Client: The target is the phosphatase NudJ from Gammaproteobacteria, possibly one domain of it: MPDTTQTTANNRPHATVATIVEREGRYLMVKELRDNRIVYNQPAGHIEGGESLTDAAVRETLEETGWQVRPIAFGGLSLYHAPNGITYLRSTLIAEAIAAKEDAQLDQGIIEAVWLSYEELLELQEQLRSPIVLKVIDDYRLGVRYPLELLYQHR

The starting design is a 92-residue minibinder: SRLRRKIRRLRRQIRQLRIYLALLLRYGPGIPPAVFAAIQAFLQEVRDDYYDDDDDDDYYDNENAPPLTVPEVIEIIRIYISMHIRELRRLQ

Co-folded model of the target and the binder:
């Protein structure tokens, strides 16, 4: 007998945030070790309960890179239907770098934060965490950005 | 205590990682396949200390990735030693 409630809960999208931080033509990326391979991603992660999208972007960027940032625009929504049957709803935020926290304690599994040019991202394309990583940067370079006021949080 | 046990595990793993690094640097691609397989099996144990759910922000699929080469395993070992030392400093 199928458990419709359990199946529906297991198929719900995972809400995540990722943050584009660009400075002088370079992008803040997380170099990490996943399944014994080196991969690169934007600072990113799940939104926690009660957390706004902009708060999640600031928190994840600080945790994964040691950089304090200020969200300035919304970069769009991405849906990714992964082969494992999970759908990811990934919200892209655009933020300014404010300051690097000295002696920041990075999450386990994070090798380091790096600032990469677009050309370096193209060279590393096979090591990007997913095709969405480059796609959202391409949109950003084309000027795709929306006002943060689009993101309304009720309480 | 759990803290003392974790510190001992990290130190033991660093010692073993250094031994395997020396073997890889000495023999290179000529390393016996059984030894190379044992090294990679040990790296799976080390990975489990750092492995998060693979759906943090999206799915990572390496199903079609080619087998790791000796130079790649050397790089991974150096990374793990560095991350272990960083974690030991955090735990002091």
């Amino acid at each position: 007998m199928p458990d419709t409630t359990q199946t529906t809960a297991n198929n719900r999208p995972h809400a995540t945030v990722a943050t584009i931080v660009e400075r002088e033509g370079r992008y803040l990326m997380v170099k990490e070790l996943r399944d014994n391979r080196i991969v690169y991603n934007q600072p990113a992660g799940h939104i926690e309960g009660g957390e706004s999208l902009t708060d999640a972007a600031v928190r994840e960027t600080l945790e994964e890179t040691g950089w304090q940032v200020r969200p300035i625009a919304f970069g769009g929504l991405s849906l990714y239907h992964a082969p494992n049957g999970i759908t990811y709803l990934r919200s892209t935020l655009i933020a300014e770098a404010i300051a690097a926290k000295e002696d920041a304690q990075l999450d386990q599994g994070i090798i380091e934060a790096v600032w990469l040019s677009y050309e370096e991202l193209l060279e590393l394309q096979e090591q990007l965490r997913s095709p969405i990583v480059l796609k959202v940067i391409d949109d950003y370079r084309l000027g795709v950005r929306y006002p943060l006021e689009l993101l309304y949080q009720h309480r | 205590s759990r803290l003392r046990r974790k510190i001992r595990r990290l130190r033991r793993q660093i010692r073993q990682l250094r031994i395997y690094l020396a073997l890889l640097l000495r023999y290179g691609p000529g390393i016996p396949p059984a030894v190379f397989a044992a090294i990679q099996a040990f790296l799976q144990e080390v990975r489990d200390d750092y492995y998060d759910d693979d759906d943090d922000d999206d799915y990572y699929d390496n199903e079609n990735a080619p087998p790791l080469t000796v130079p790649e395993v050397i790089e991974i070992i150096r990374i793990y030693i560095s991350m272990h030392i960083r974690e030991l400093r955090r735990l002091q």

How does it sit on the target?

Consultant: All structures and binding changes here are computational predictions, not observations. The binder's third helix lays Ile79, Tyr80 and Met83 over a largely nonpolar patch made of target Leu33, Ile38, Gly109 and Ile111. From its second helix, Arg47 forms a salt bridge with target Asp35. In the acidic loop between these helices, Tyr59 rests against target residues including Pro83 and Tyr88, while Tyr60 meets target Arg34, Val39 and Arg129.

Client: What happens to binding when the binder carries arginine in place of Tyr59 and serine in place of Asn62?

Consultant: Binding probably stays level. The pose shifts, and Arg59 leaves the tyrosine's site to lie against target Arg129 and hydrogen-bond to the backbone of target Glu126. Ser62 loses the asparagine's bond to target Asp35. Gains may offset losses, and the start remains our working design.

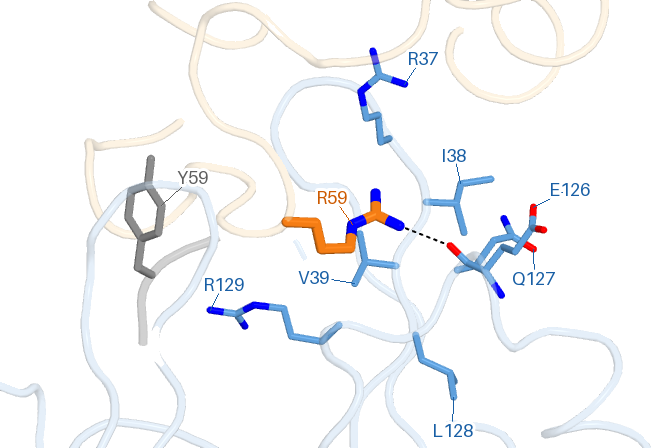
Arginine (orange) in place of Tyr59 (gray), with the old binder laid onto the new pose and target residues including Glu126 and Arg129 in blue. In every panel, a dashed line is a polar contact in that particular model; the text counts only contacts that most of the models share.

Client: Do proline in place of Asp53, alanine in place of Ile79 and leucine in place of Tyr80 damage the interface?

Consultant: No, binding likely holds. Ala79 keeps target Ile111 but no longer reaches target Leu33 or Ile38, and Leu80 loses the hydrogen bond to target Asn36. Binder Tyr50 and Ile76 pick up those partners, which may compensate. Loop position 53 has no steady contact either way. The variant is not kept.

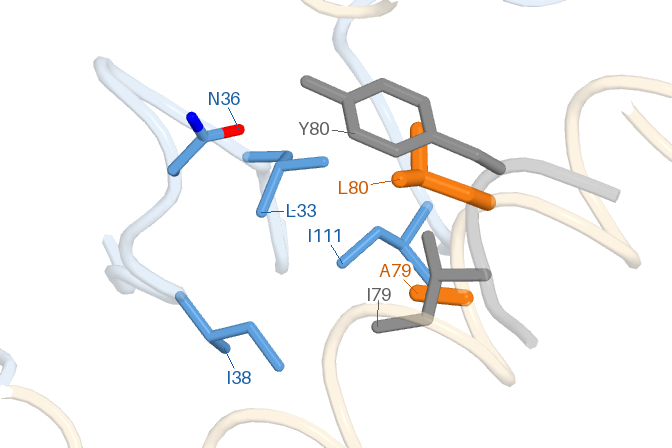
Alanine in place of Ile79 and leucine in place of Tyr80, with target Leu33, Asn36, Ile38 and Ile111.

Client: Is it favourable to put leucine in place of Asp55, glutamine in place of Tyr60 and tryptophan in place of Met83?

Consultant: It is predicted to be neutral, so the working design stands. Gln60 trades the tyrosine's packing for a hydrogen bond to target Tyr80 and contact with target Pro83. Trp83 gains target Leu33 but loses target Ile111, and loop position 55 only grazes the surface.

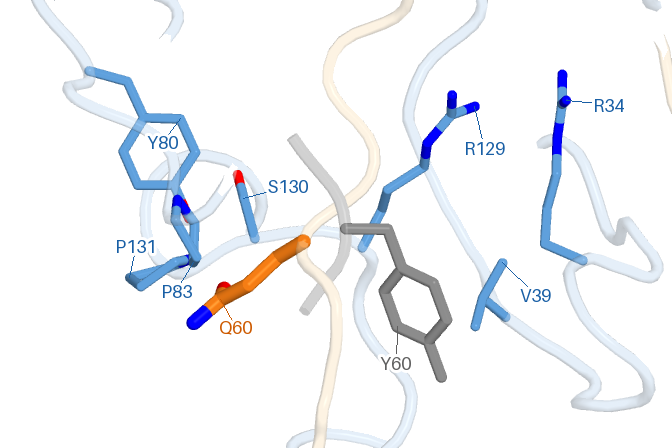
Glutamine in place of Tyr60, with target Arg34, Val39, Tyr80, Pro83 and Arg129.

Client: What happens with aspartate in place of Tyr60, glutamate in place of Leu68 and phenylalanine in place of Tyr80?

Consultant: Binding probably deteriorates sharply, and the variant is dropped. No reliable pose emerges, so only the old contacts offer clues. Acids replace two loop residues that provide packing, Leu68 against target Arg37, and Phe80 lacks the hydroxyl that bonds to target Asn36. Any of these could matter.

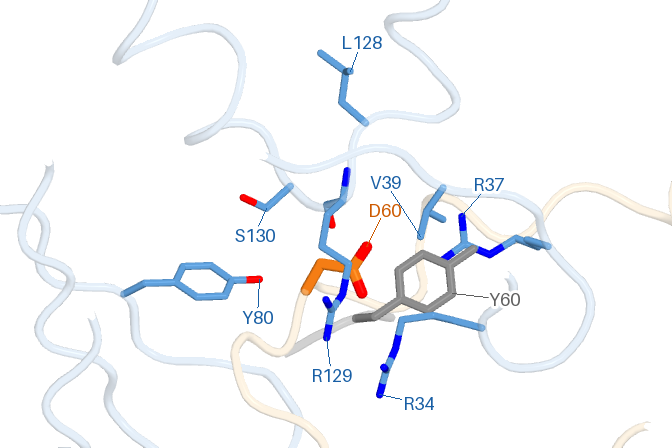
Aspartate in place of Tyr60, with target Arg34, Arg37, Val39 and Arg129.

Client: Does isoleucine in place of both Arg47 and Leu88 harm the interface?

Consultant: Yes, binding likely suffers. Ile47 touches target Asp35 and Asn36 but cannot form the salt bridge. That loss is the likelier cause, since position 88 in the third helix has no steady target contact. Neither mutation is kept.

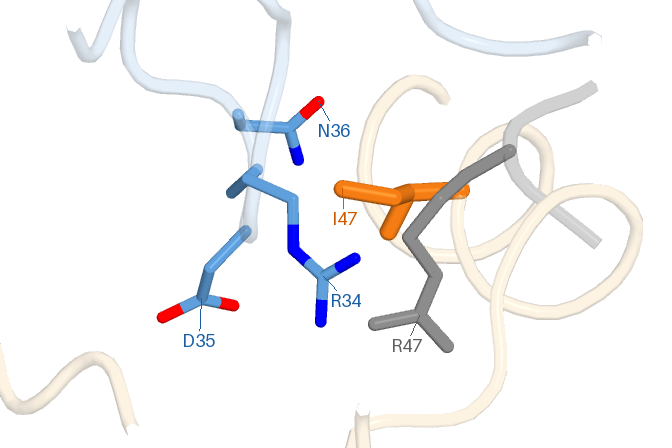
Isoleucine in place of Arg47, with target Arg34, Asp35 and Asn36.

Client: Are glutamate in place of Arg47 and tyrosine in place of Leu68 favourable?

Consultant: No, the pair is predicted to be strongly unfavourable and is set aside. Both new residues hydrogen-bond to the target's backbone, but Glu47 puts a negative charge beside target Asp35. Turning attraction into repulsion plausibly outweighs the added bonds.

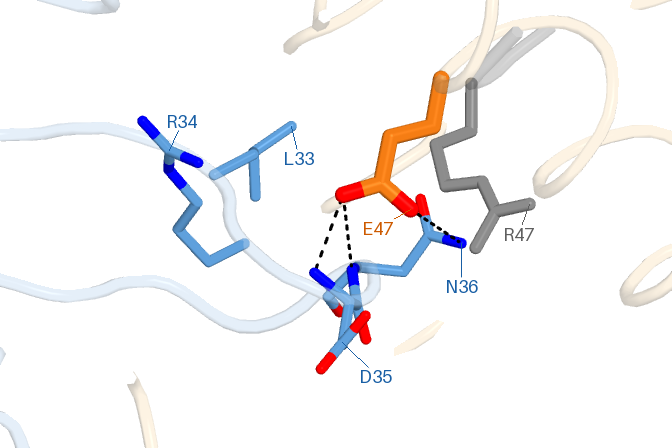
Glutamate in place of Arg47, with target Arg34, Asp35 and Asn36.

Client: How does binding respond to glycine in place of Asn64 and phenylalanine in place of Met83?

Consultant: It probably improves, and this becomes the working design. Phe83 keeps methionine's contacts with target Gly109 and Ile111 and adds target Leu33 and Ile110, so the flat ring seems to cover the nonpolar patch better. Position 64 makes no steady contact, though glycine could help by loosening the loop.

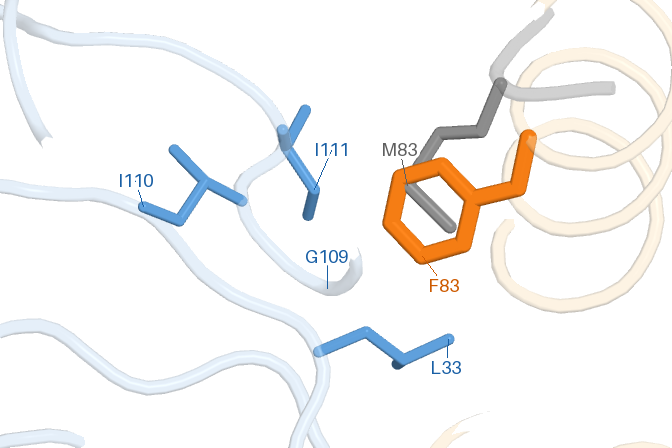
Phenylalanine in place of Met83, with target Leu33, Gly109, Ile110 and Ile111.

Client: Do alanine in place of Arg47, valine in place of Ala65 and arginine in place of Phe83 damage the interface?

Consultant: Yes, binding likely suffers badly, so none is kept. Ala47 gives up the salt bridge, and Arg83 retains only target Gly109 of the ring's partners. In the loop, Val65 sits more closely against target Arg37, apparently too little to compensate.

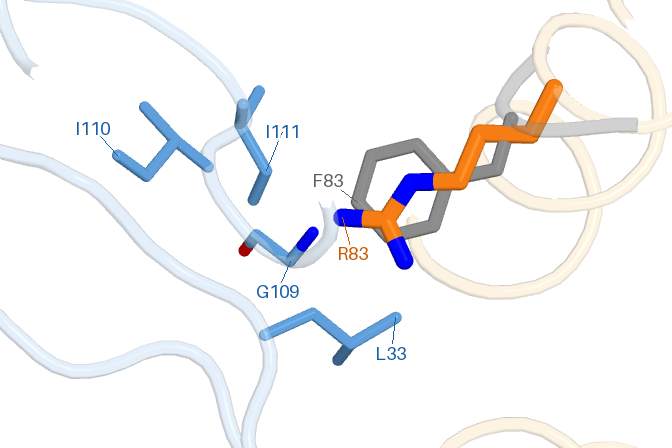
Arginine in place of Phe83, with target Leu33, Gly109, Ile110 and Ile111.

Client: Would glutamate in place of Tyr60 and valine in place of Phe83 be favourable?

Consultant: No, they are expected to be very unfavourable. Glu60 forms a salt bridge with target Arg129 but loses the tyrosine's broad packing, while the short Val83 only brushes target Ile110. Losing both aromatic surfaces may explain it, and the working design stays.

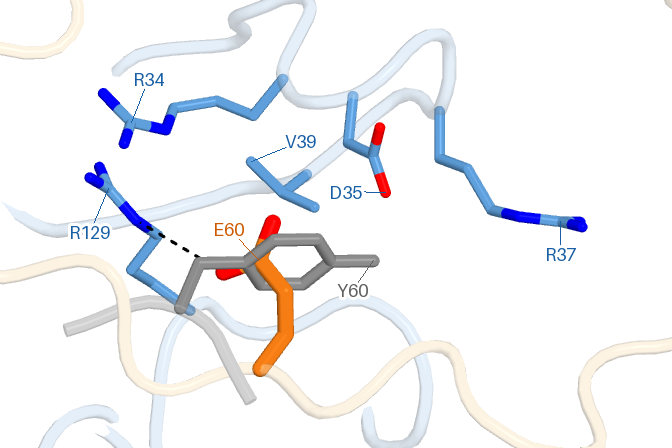
Glutamate in place of Tyr60, with target Arg34, Arg37, Val39 and Arg129.

Client: What happens with alanine in place of Asp56 and tyrosine in place of Asp61?

Consultant: Binding probably stays level. Both loop aspartates make only glancing contact, whereas Ala56 packs and forms a backbone hydrogen bond with target Tyr88, and Tyr61 meets target Pro83. The contacts don't explain the lack of gain. Neither is carried forward.

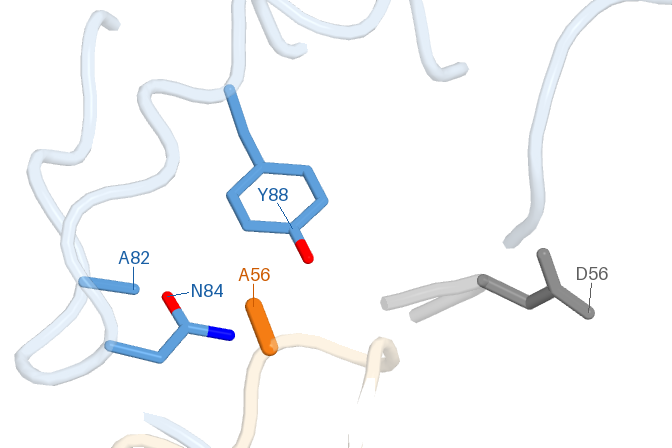
Alanine in place of Asp56, with the old binder overlaid on the new pose beside target Ala82, Asn84 and Tyr88.

Client: Do lysine in place of Arg47, arginine in place of Tyr60 and proline in place of Glu75 hurt the interface?

Consultant: Yes, binding likely suffers, and the variant is dropped. Lys47 preserves the salt bridge, but Arg60 exchanges packing against target Arg34, Arg37 and Val39 for bonds to the target's backbone. Pro75 loses contact with target Ile38 and may also strain the third helix.

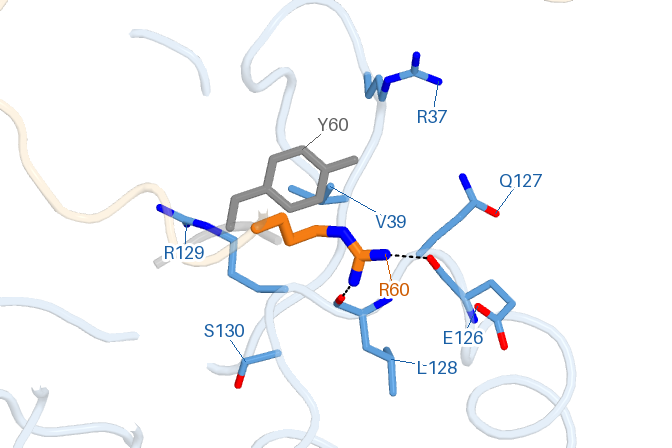
Arginine in place of Tyr60, with target Val39, Glu126, Leu128 and Arg129.

Client: Is lysine in place of both Arg47 and Arg86 a favourable change?

Consultant: It is modelled as neutral and is not adopted. Lys47 again pairs with target Asp35, suggesting that either positive side chain serves. In the third helix, Lys86 loses arginine's hydrogen bonds to the backbone of target Asp107 and Ile110, at little apparent cost.

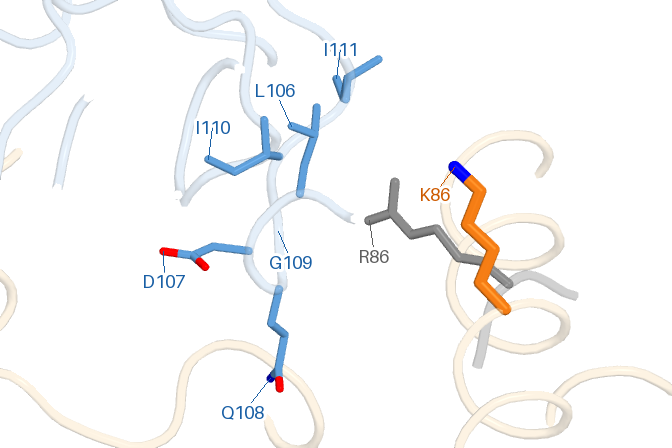
Lysine in place of Arg86, with target Leu106 through Ile111.

Client: What comes of arginine in place of Asp55, asparagine in place of Asp58 and glutamine in place of Glu87?

Consultant: Binding probably stays level, leaving the working design unchanged. Arg55 finds no steady partner, Asn58 loses a salt bridge to target Arg90 and a hydrogen bond to target Asn41, and Gln87 lets go of target Gln108. Such polar links may be worth little when water competes for them.

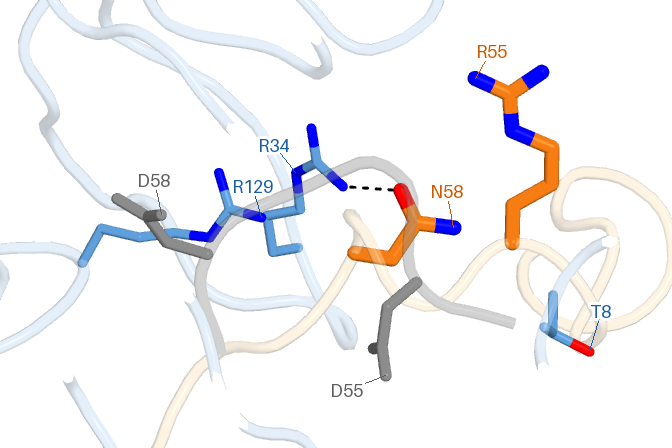
Asparagine in place of Asp58 and arginine in place of Asp55, with the old binder overlaid on the new pose beside target Arg34 and Arg129.

Client: Does valine in place of both Ile76 and Ile79 damage the interface?

Consultant: No, it likely benefits binding, and both mutations join the working design. In the third helix, Val76 still touches target Leu33 and Asn36, while Val79 keeps target Leu33 and Ile111 but loses target Ile38. Binder Tyr50 gains hydrogen bonds with target Gln108 and Gly109, so the smaller side chains may let the helices settle better.

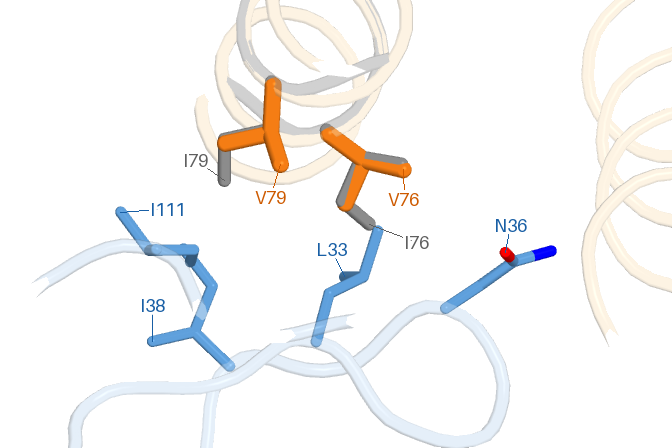
Valine in place of Ile76 and Ile79, with target Leu33, Asn36, Ile38 and Ile111.

Client: Are serine in place of Tyr51 and isoleucine in place of Tyr80 favourable?

Consultant: No, predicted binding is far weaker, so both tyrosines stay. In the loop, Tyr51 bonds to the backbone of target Leu33 and lies against target Gln108 and Gly109, a span serine seems too short for. Ile80 keeps target Leu33 but loses the bond to target Asn36, which binder Tyr50 takes over.

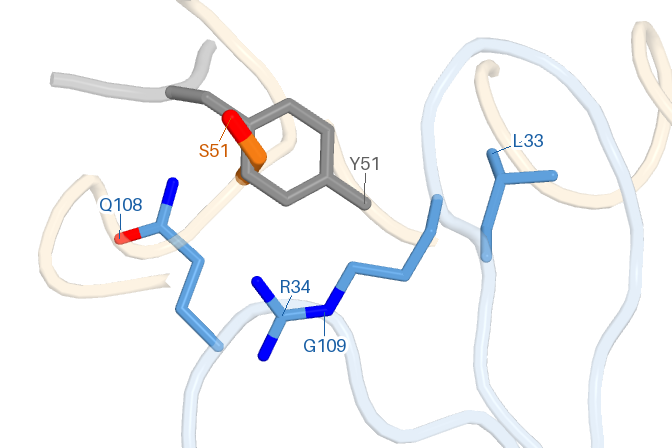
Serine in place of Tyr51, with target Leu33, Arg34, Gln108 and Gly109.

Client: What happens with methionine in place of Tyr59, arginine in place of Asn62 and tyrosine in place of Phe83?

Consultant: Binding probably deteriorates severely, and the variant is discarded. Met59 loses the ring's packing, although Arg62 gains a salt bridge with target Glu126. Tyr83 holds only target Gly109, perhaps because its hydroxyl suits the nonpolar patch poorly.

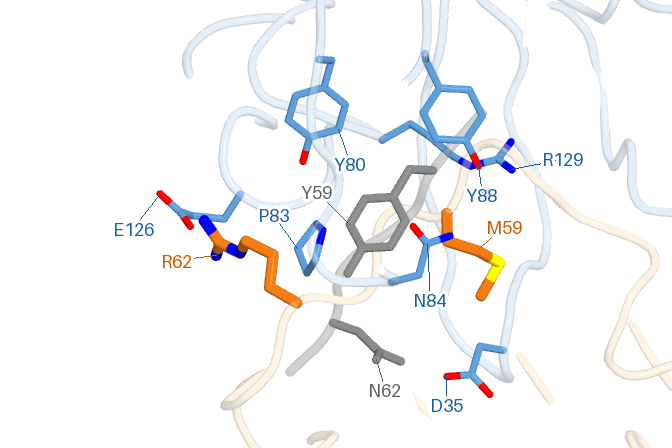
Methionine in place of Tyr59 and arginine in place of Asn62, with target Asp35, Asn84, Tyr88 and Glu126.

Client: Do arginine in place of Tyr59 and serine in place of both Asp61 and Asn62 damage the interface?

Consultant: No, they likely benefit binding, and they are carried forward. Arg59 trades the tyrosine's contacts for target Ile86. Where their predecessors only skim the surface, Ser61 meets target Asn84, and Ser62 hydrogen-bonds to target Asp35 and touches target Arg37. Arg59 with Ser62 is predicted to be neutral in the starting design, so the gain may depend on Ser61, the mutations kept since, or both.

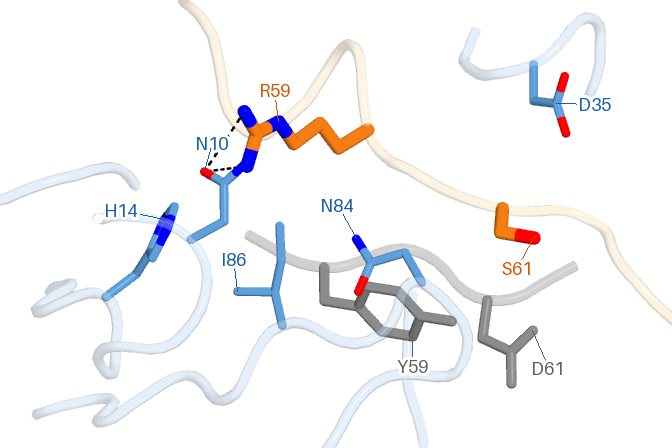
Arginine in place of Tyr59 and serine in place of Asp61, with the old binder overlaid on the new pose beside target Asp35, Asn84 and Ile86.

Client: Which design is best overall?

Consultant: That latest variant, with Arg59, Ser61, Ser62, Gly64, Val76, Val79 and Phe83. Its interface is modelled with confidence, and it is predicted to bind far better than the start: SRLRRKIRRLRRQIRQLRIYLALLLRYGPGIPPAVFAAIQAFLQEVRDDYYDDDDDDDRYSSEGAPPLTVPEVIEVIRVYISFHIRELRRLQ

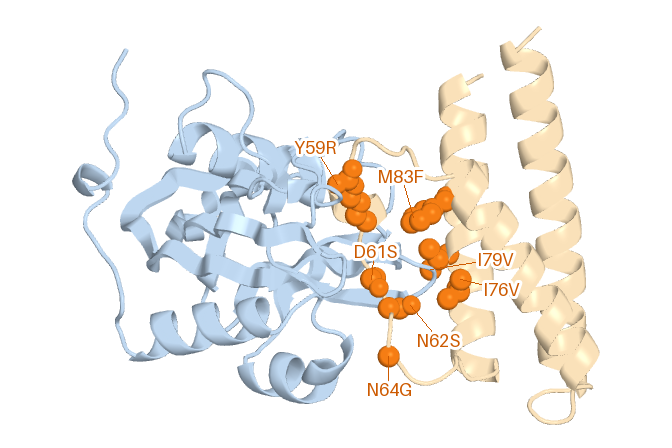
The final complex, with the target pale blue, the binder pale orange and side chains that differ from the start as orange spheres.

Client: What does this target want from a binder?

Consultant: The mutations come in groups, so lessons about single positions are inferences. The predictions favour a nonpolar helix face over target Leu33 and Ile111, with phenylalanine at binder position 83 and compact valines at 76 and 79. They also favour arginine or lysine at binder position 47, opposite target Asp35. Binder tyrosines at 50, 51 and 80 combine packing with hydrogen bonds, and Tyr60 packs broadly, though glutamine there is tolerated in one combination. Nearby, the loop does well with serines at 61 and 62 alongside Arg59.

The variants predicted to bind worse show what to avoid in the binder: losing the positive charge at 47, putting a charge at 60, shortening Tyr51, or placing arginine, valine or tyrosine at 83. Extra polar contacts do not reliably make up for such losses.